The target is a bacterial EfeO-type cupredoxin-like domain-containing protein.

Target sequence: MLGSDGDGTGSGETVHLNIPANASDRLAKGRDVPQIPDRITGTVGDTLLIRNRDRSTQVVAGYPISPGQTLRIPLNRAGNYETTCTAHADDSIEMVISE

Starting antibody Fv, with heavy (HC) and light (LC) chains each numbered sequentially: VH: QVQLVQSGAEVKKPGASVKVSCKASGYTFDAYPIHWVRQAPGQGLEWIGEFFALFDAANYNEKFKSKATMTVDTSTNTAYMELSSLRSEDTAVYYCASGIYSKSAGYFYYWGQGTLVTVSS VL: DIQMTQSPSSLSASVGDRVTITCSASSSISSVYWYQQKPGKAPKLLIYDTSKLQSGVPSRFSGSGSGTDYTFTISSLQPEDIATYYCQQAFDNYITFGQGTKVEIK

The predicted pose of the binder on its target:
């Protein structure tokens, strides 16, 4: 429990991203993983929550995410970024964080 | 071409501080974490922590939380690690390494050349 | 923390021999990375994501494993393979290295 204002009231949203169990099978066939967007959008104060249900390590937003891992990333900094996403055939994803 | 170029060797006395720099080029610095790893003479590799400018966030190895402070300057694409309250046991080569991961370059493919920090009376 | 224990700590083998290094994790992980380090040099990534060969690395190097037990193999040892080898894990974005395995030629 954080301070008196920290209990989610007026706080940012949770942005969910789920890597499906068939992600590596699709990528091995040269296909995109449609559950993973080309662009993640958010606002400073949001939390990006990534869950890897695939059986291979996937990299999203520059972080390697092991099979079964859930990773929470606070979006503390506004900007437009291109970073690694192995769940895409072109190995990249755009991050757009407003405010 | 990705490069990580570190500052030169330092000699310090016990109790002093040192700040090691790591200048990145050839990629979008803000979009990937930068890691710090040390190696004492004749010893193995120890991970100190990572800083990810995109998220303005540090993640430290517990062993180094009170020893090391990692920062970045995104205007110069330079990562810094400051070591405080130096002891002789902190004598080591300190490396920066990039967290870039792609189809053609695995995790920790790009390393700086290392910075020797010697702590002696 | 997940501890990585390499075995052996050192070995001596002849040119052409198959060399095997193991790495055991203190709890289940999903992937490891293998590095070669020569004196005075930064580590060089050889194998990533357990079994993927880094671009430019000779095919005599390979990796395998799952769960807690991982293996790095040099199928035919060459004189230039004299180095110290490290395994590394990154589960939960917390990184630990094995203590290293020094490989020498007989």
């Amino acid at each position: 429990m954080l301070g008196s204002d920290g209990d989610g009231t007026g706080s940012g949203e949770t942005v969910h991203l789920n890597i499906p169990a068939n992600a590596s099978d699709r990528l091995a066939k040269g296909r995109d993983v449609p559950q993973i967007p080309d662009r993640i959008t958010g606002t400073v104060g949001d939390t990006l929550l990534i869950r890897n249900r695939d059986r291979s390590t996937q990299v999203v937003a520059g972080y390697p995410i092991s099979p079964g891992q859930t990773l929470r990333i606070p979006l503390n900094r506004a900007g437009n970024y291109e970073t690694t996403c192995t769940a895409h055939a072109d190995d990249s994803i755009e991050m757009v964080i407003s405010e | 071409q990705v490069q990580l170029v570190q500052s030169g060797a330092e000699v310090k006395k016990p109790g002093a501080s040192v700040k090691v720099s790591c200048k990145a080029s050839g990629y979008t610095f803000d979009a990937y974490p930068i890691h710090w790893v040390r190696q004492a003479p004749g010893q193995g590799l120890e991970w100190i922590g990572e800083f990810f400018a995109l998220f303005d966030a540090a993640n430290y190895n517990e062993k180094f939380k009170s020893k090391a402070t990692m920062t970045v300057d995104t205007s110069t694409n330079t990562a810094y690690m400051e070591l405080s309250s130096l002891r002789s046991e902190d004598t080591a080569v300190y490396y920066c390494a990039s967290g870039i991961y792609s189809k053609s370059a695995g995790y920790f493919y790009y390393w700086g050349q290392g910075t020797l920090v010697t702590v002696s009376s | 923390d997940i501890q990585m224990t390499q075995s052996p700590s050192s070995l001596s083998a002849s040119v052409g021999d198959r060399v095997t290094i193991t790495c055991s994790a203190s709890s289940s992980i999903s992937s490891v990375y293998w590095y070669q380090q020569k004196p005075g040099k930064a580590p060089k990534l050889l194998i990533y994501d357990t079994s993927k060969l880094q671009s430019g690395v000779p095919s005599r190097f390979s990796g395998s494993g799952s769960g807690t037990d991982y293996t790095f193999t040099i199928s035919s040892l060459q004189p230039e393979d004299i180095a110290t080898y490290y395994c590394q894990q990154a589960f939960d974005n917390y990184i630990t290295f094995g203590q290293g395995t020094k490989v020498e030629i007989k």

Every structure here, and every gain, loss or tie in affinity, is a computational estimate rather than a measurement.

The first trial makes the replacement LC N93T in CDR-L3, where the asparagine rests against the target's Y63 and L71. Predicted affinity rises sharply. In a shifted pose, the threonine keeps L71, pairs backbone to backbone with target T70 and hydrogen bonds to the backbone of R72. A β-branched residue favors an extended conformation, which may help the loop lie along this target strand. This design becomes the incumbent.

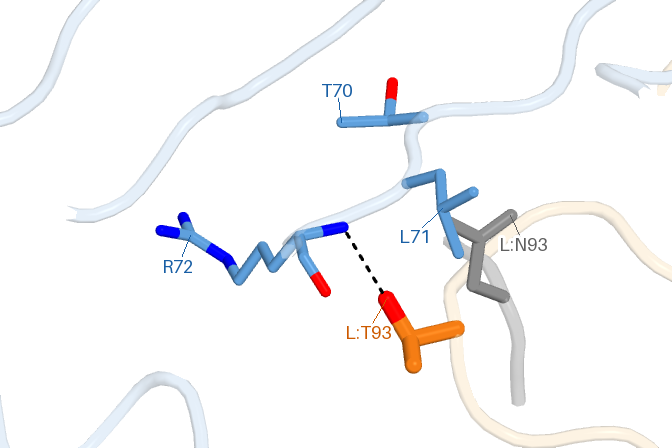
LC N93T beside target T70, L71 and R72, with the old side chain in gray, the new one in orange and target residues in blue. Throughout, dashed lines are the polar contacts of just the one model drawn; some don't hold up in repeat predictions, and the text doesn't count them.

Trial 2 combines HC G99I + LC S31P + LC Y33R + LC D92N. The glycine has no stable target contact, the serine and tyrosine hydrogen bond and pack at target P67 and S66 respectively, and the aspartate's backbone bonds to Q69. The set is predicted to be deleterious and is dropped. The isoleucine reaches target P64 and the bonds to S66 and Q69 survive, but the proline loses the P67 bond and the arginine loses the packing on S66. Either loss could matter, though neither is isolated.

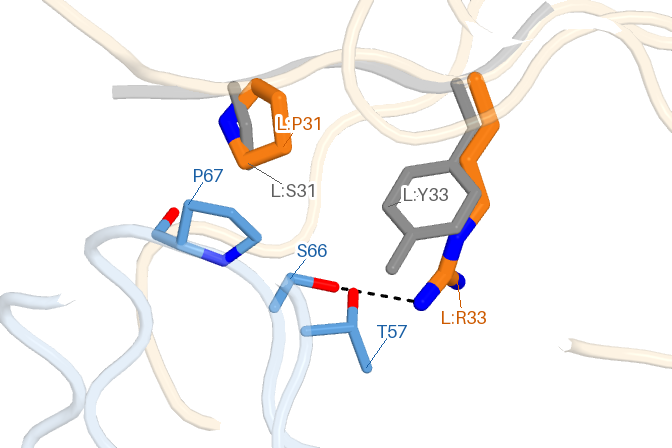
LC Y33R and LC S31P with target T57, S66 and P67.

Trial 3 tests LC F91L. This CDR-L3 phenylalanine lies against target G68 and shares a backbone hydrogen bond with T70. Predicted affinity falls steeply, so the phenylalanine stays. Leucine makes no lasting contact, and as the pose moves, HC F55 loses its backbone pairing with target N76 and R77. A flat ring probably covers the exposed backbone at a glycine better than a branched side chain can.

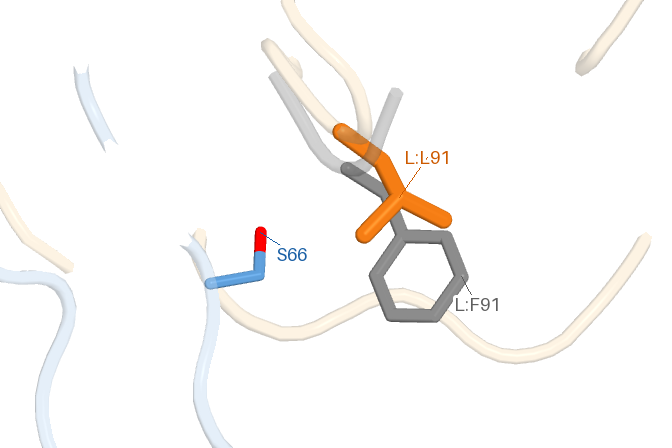
LC F91L shown with target S66.

In trial 4, HC F52H changes a CDR-H2 ring that sits on target G62 and Y63. The replacement is predicted to be beneficial and enters the incumbent. Histidine still packs on Y63 and adds a hydrogen bond to the backbone of target A61, which phenylalanine's ring cannot form. That bond is a plausible source of the gain, although the pose also shifts: HC F55 reaches target I73 while giving up its backbone pairing with N76 and R77.

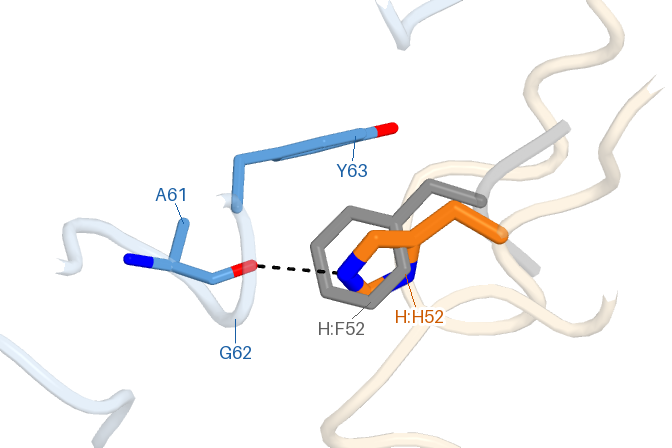
HC F52H with target A61, G62 and Y63.

Trial 5 is HC A57V, at a CDR-H2 alanine that only grazes target P74 and N76. Predicted affinity is essentially unchanged, and the incumbent stands. Valine packs on P74, and the adjusted pose gives HC D30 a salt bridge to target R77, but HC Y32 and HC P33 come away from G62 and Y63. The gains and losses may simply cancel.

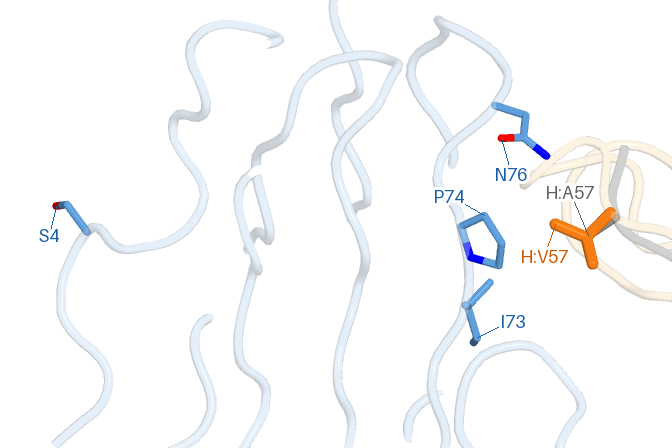
HC A57V with target S4, I73, P74 and N76.

Trial 6 brings together HC Y101F + LC S30W + LC D49Q + LC F91S. The CDR-H3 tyrosine covers target T57, V59 and P64, the serine hydrogen bonds to S66 and P67, the aspartate bonds to T57, and the phenylalanine engages G68 and Q69. A large fall in predicted affinity rules the set out. HC F101 retains only V59, the tryptophan packs without the serine's bonds, and the glutamine and new serine scarcely reach the target. Losing the LC F91 ring echoes trial 3, but the blame cannot be apportioned.

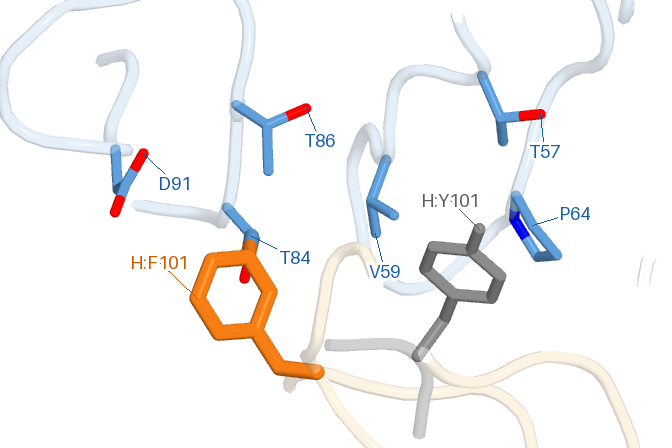
HC Y101F with target T57, V59, P64, T84, T86 and D91.

Trial 7 applies HC H52F + HC N59L + HC Y101N + LC S30T. Beforehand, the histidine bonds to target A61, the asparagine to the backbone of M1 and G3, and the serine to S66 and P67, while the tyrosine covers T57, V59 and P64. The combination is predicted to be strongly deleterious and is discarded. Leucine finds target P74 and threonine keeps the P67 bond, but the other bonds disappear and HC N101 has no steady contact. Undoing the histidine's earlier gain and removing a broad aromatic contact are both likely costs.

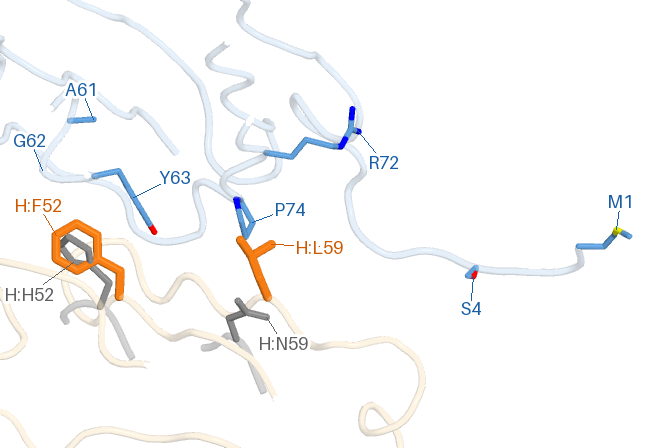
HC N59L and HC H52F with target M1, S4, A61, G62, Y63, R72 and P74.

Trial 8 introduces HC E50Y + HC A57Q + HC Y107V + LC S30N. The glutamate brushes target M1, L2 and Y63, the alanine brushes P74 and N76, the tyrosine packs on P64, and the serine bonds to S66 and P67. Predicted affinity falls a long way, leaving the incumbent in place. The new tyrosine and glutamine both engage target Y63, but HC P33 loses it, valine misses P64, and asparagine lacks the S66 bond. Crowding around Y63 is one possible cause among several.

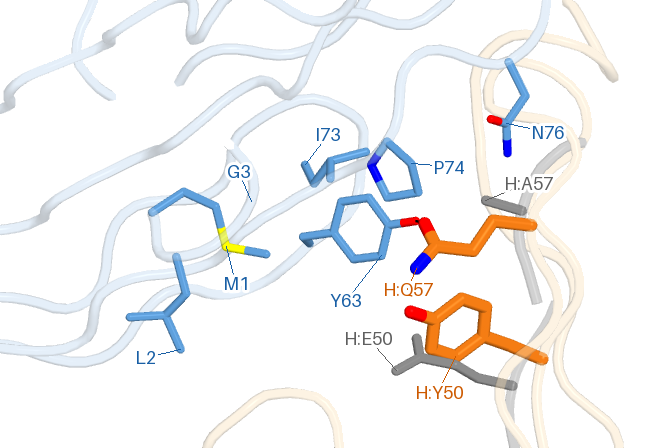
HC A57Q and HC E50Y with target M1, L2, G3, Y63, I73, P74 and N76.

Trial 9 makes the single replacement LC A90Y, at a CDR-L3 alanine whose backbone bonds to target Q69. It is predicted to be deleterious and is not kept. Tyrosine packs on target P64 and bonds to its backbone, but the Q69 bond goes, as does the packing of LC S30 on P67 and LC F91 on G68. In this setting, the larger ring seems to gain its contact at its neighbors' expense.

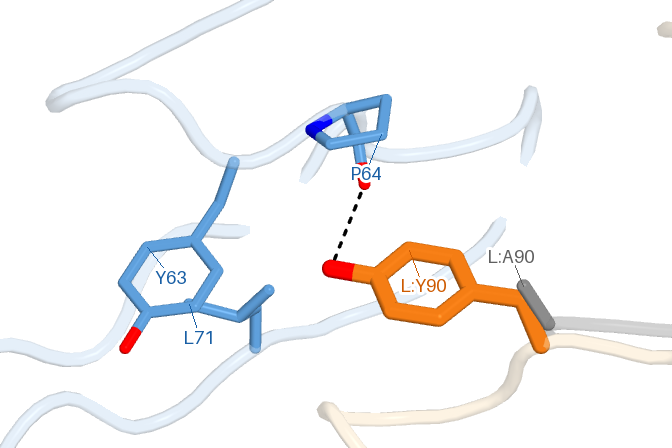
LC A90Y with target Y63, P64 and L71.

Trial 10 tries HC P33K in CDR-H1, where the proline packs against target Y63. Predicted affinity falls drastically, and the proline is retained. The complex cannot be modelled with confidence, so no new contacts can be described. A long, charged side chain may fit poorly where a compact, rigid one meets the tyrosine ring.

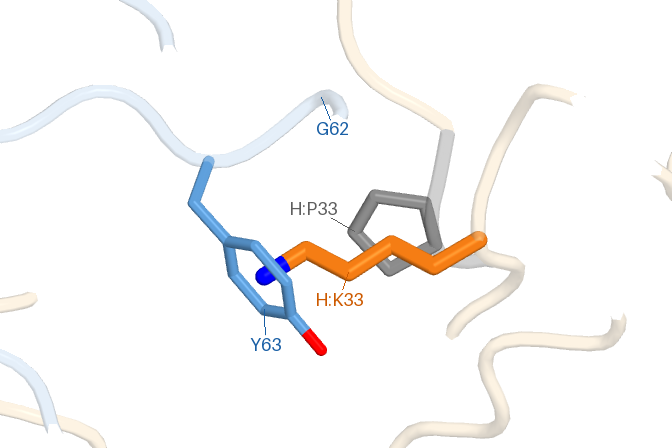
HC P33K with target G62 and Y63.

Trial 11 is LC F91R, replacing the ring that lies on target G68 and Q69 and whose backbone bonds to Q69. The change is predicted to be highly deleterious and is rejected. Arginine only skims Q69, and the displaced pose separates HC N59 from the target's N-terminus. Leucine, serine and arginine all lose the packing at G68, suggesting that neither hydrophobicity nor length substitutes for the aromatic face.

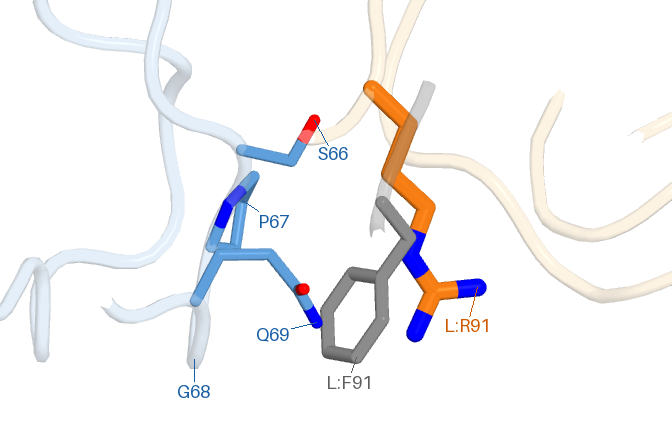
LC F91R with target S66, P67, G68 and Q69.

Trial 12 joins HC A57V + HC Y107L + LC A90Y + LC D92N. The HC alanine is in faint contact with target P74 and N76, the tyrosine packs on P64, the LC alanine's backbone bonds to Q69, and the aspartate grazes M1 and Q69. Predicted affinity rises, and all four replacements pass into the incumbent. Valine packs on P74, LC Y90 takes over P64, and the leucine and asparagine touch the target only lightly. The pose shifts, bringing HC D30 against target R77 and Y81.

Alone, HC A57V is predicted to be neutral and LC A90Y deleterious, so context matters. Shrinking HC Y107 may make room for the LC tyrosine at P64, but no trial tests that pair by itself.

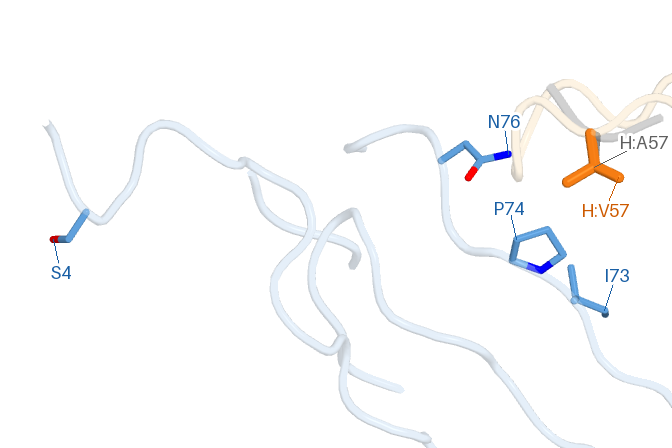
HC A57V with target S4, I73, P74 and N76.

Trial 13 tests HC S102D, at a CDR-H3 serine on the fringe of target T84 and D91. The replacement is predicted to be neutral and is not adopted. Aspartate makes no stable contact, and a hydrogen bond from framework HC T74 to target R77 lapses. The position probably contributes little with either side chain.

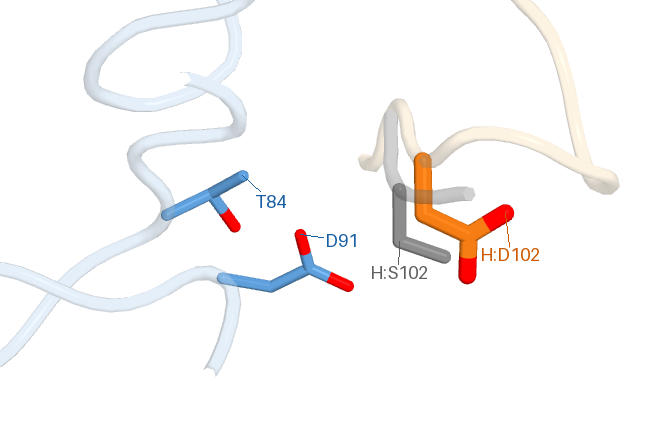
HC S102D with target T84 and D91.

In trial 14, HC D30E lengthens a CDR-H1 aspartate that forms a salt bridge with target R77 and both bonds to and packs on Y81. Predicted affinity holds about level, so the aspartate remains. Glutamate keeps only the packing, which suggests that those polar contacts add little net benefit, perhaps because water competes for them.

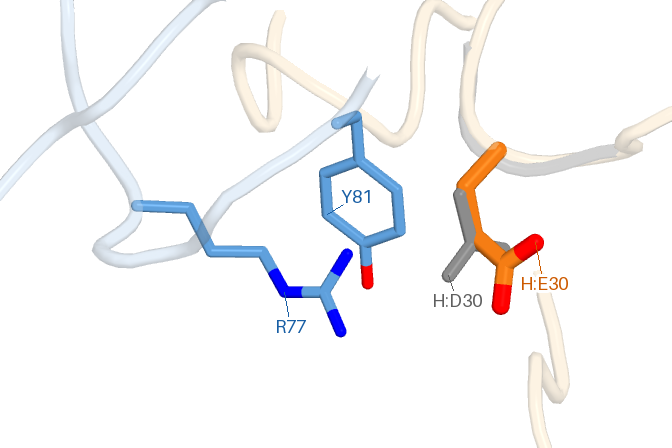
HC D30E with target R77 and Y81.

Trial 15 makes HC V57I, enlarging the side chain that rests on target P74. Predicted affinity falls, and valine is kept. Isoleucine still packs on P74, and the bond from HC T74 to target R77 is lost, but that also happens in trial 13 without a predicted penalty. Space may be tight here, though the contacts do not explain the result.

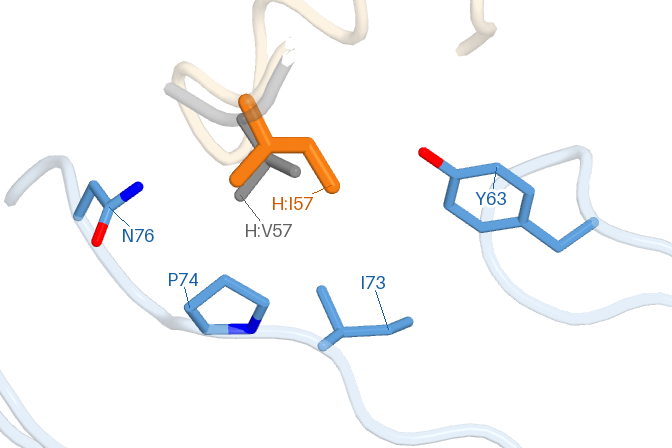
HC V57I with target Y63, I73, P74 and N76.

The best design overall comes from trial 12 and carries HC F52H + HC A57V + HC Y107L + LC A90Y + LC D92N + LC N93T. Its interface is modelled with confidence, and its predicted affinity is far above that of the starting Fv.

Final sequence: VH: QVQLVQSGAEVKKPGASVKVSCKASGYTFDAYPIHWVRQAPGQGLEWIGEFHALFDVANYNEKFKSKATMTVDTSTNTAYMELSSLRSEDTAVYYCASGIYSKSAGLFYYWGQGTLVTVSS VL: DIQMTQSPSSLSASVGDRVTITCSASSSISSVYWYQQKPGKAPKLLIYDTSKLQSGVPSRFSGSGSGTDYTFTISSLQPEDIATYYCQQYFNTYITFGQGTKVEIK

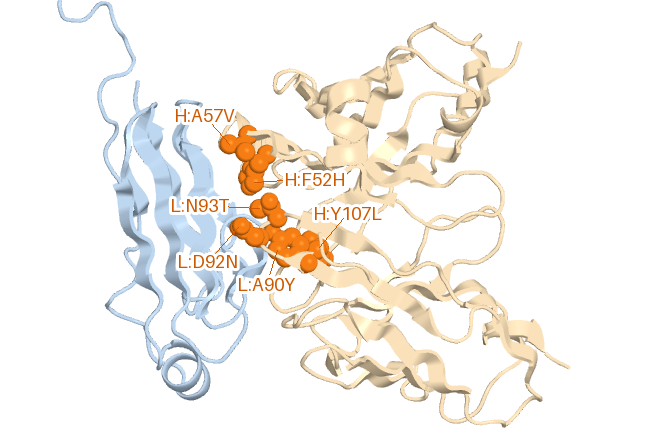
The whole final complex, with the target in pale blue, the binder in pale orange and side chains that differ from the start as orange spheres.

Against this target, the predictions favor a binder built around target A61, Y63 and P64 and the stretch from I73 to R77. HC F55, never varied, lays its ring on target L48, A61, Y63, I73 and L75, while HC L54 covers Y81, T83 and M95. The clearest single gains come from a hydrogen-bonding ring at HC 52, reaching the A61 backbone, and threonine at LC 93, which finishes against target Y63. Tyrosines at HC 101 and LC 90 cover target P64, the latter favored only in a combination that includes the smaller HC L107. Alanine or valine suits HC 57 beside target P74, while HC 30 accepts either acidic residue and HC 102 tolerates aspartate.

The predictions argue against lysine in place of HC P33, isoleucine at HC 57, and non-aromatic replacements for LC F91, although that ring is not among the final pose's steady contacts. They also advise caution in changing HC Y101 or removing polar contacts to target T57, S66 and P67, on the weaker evidence of combined replacements.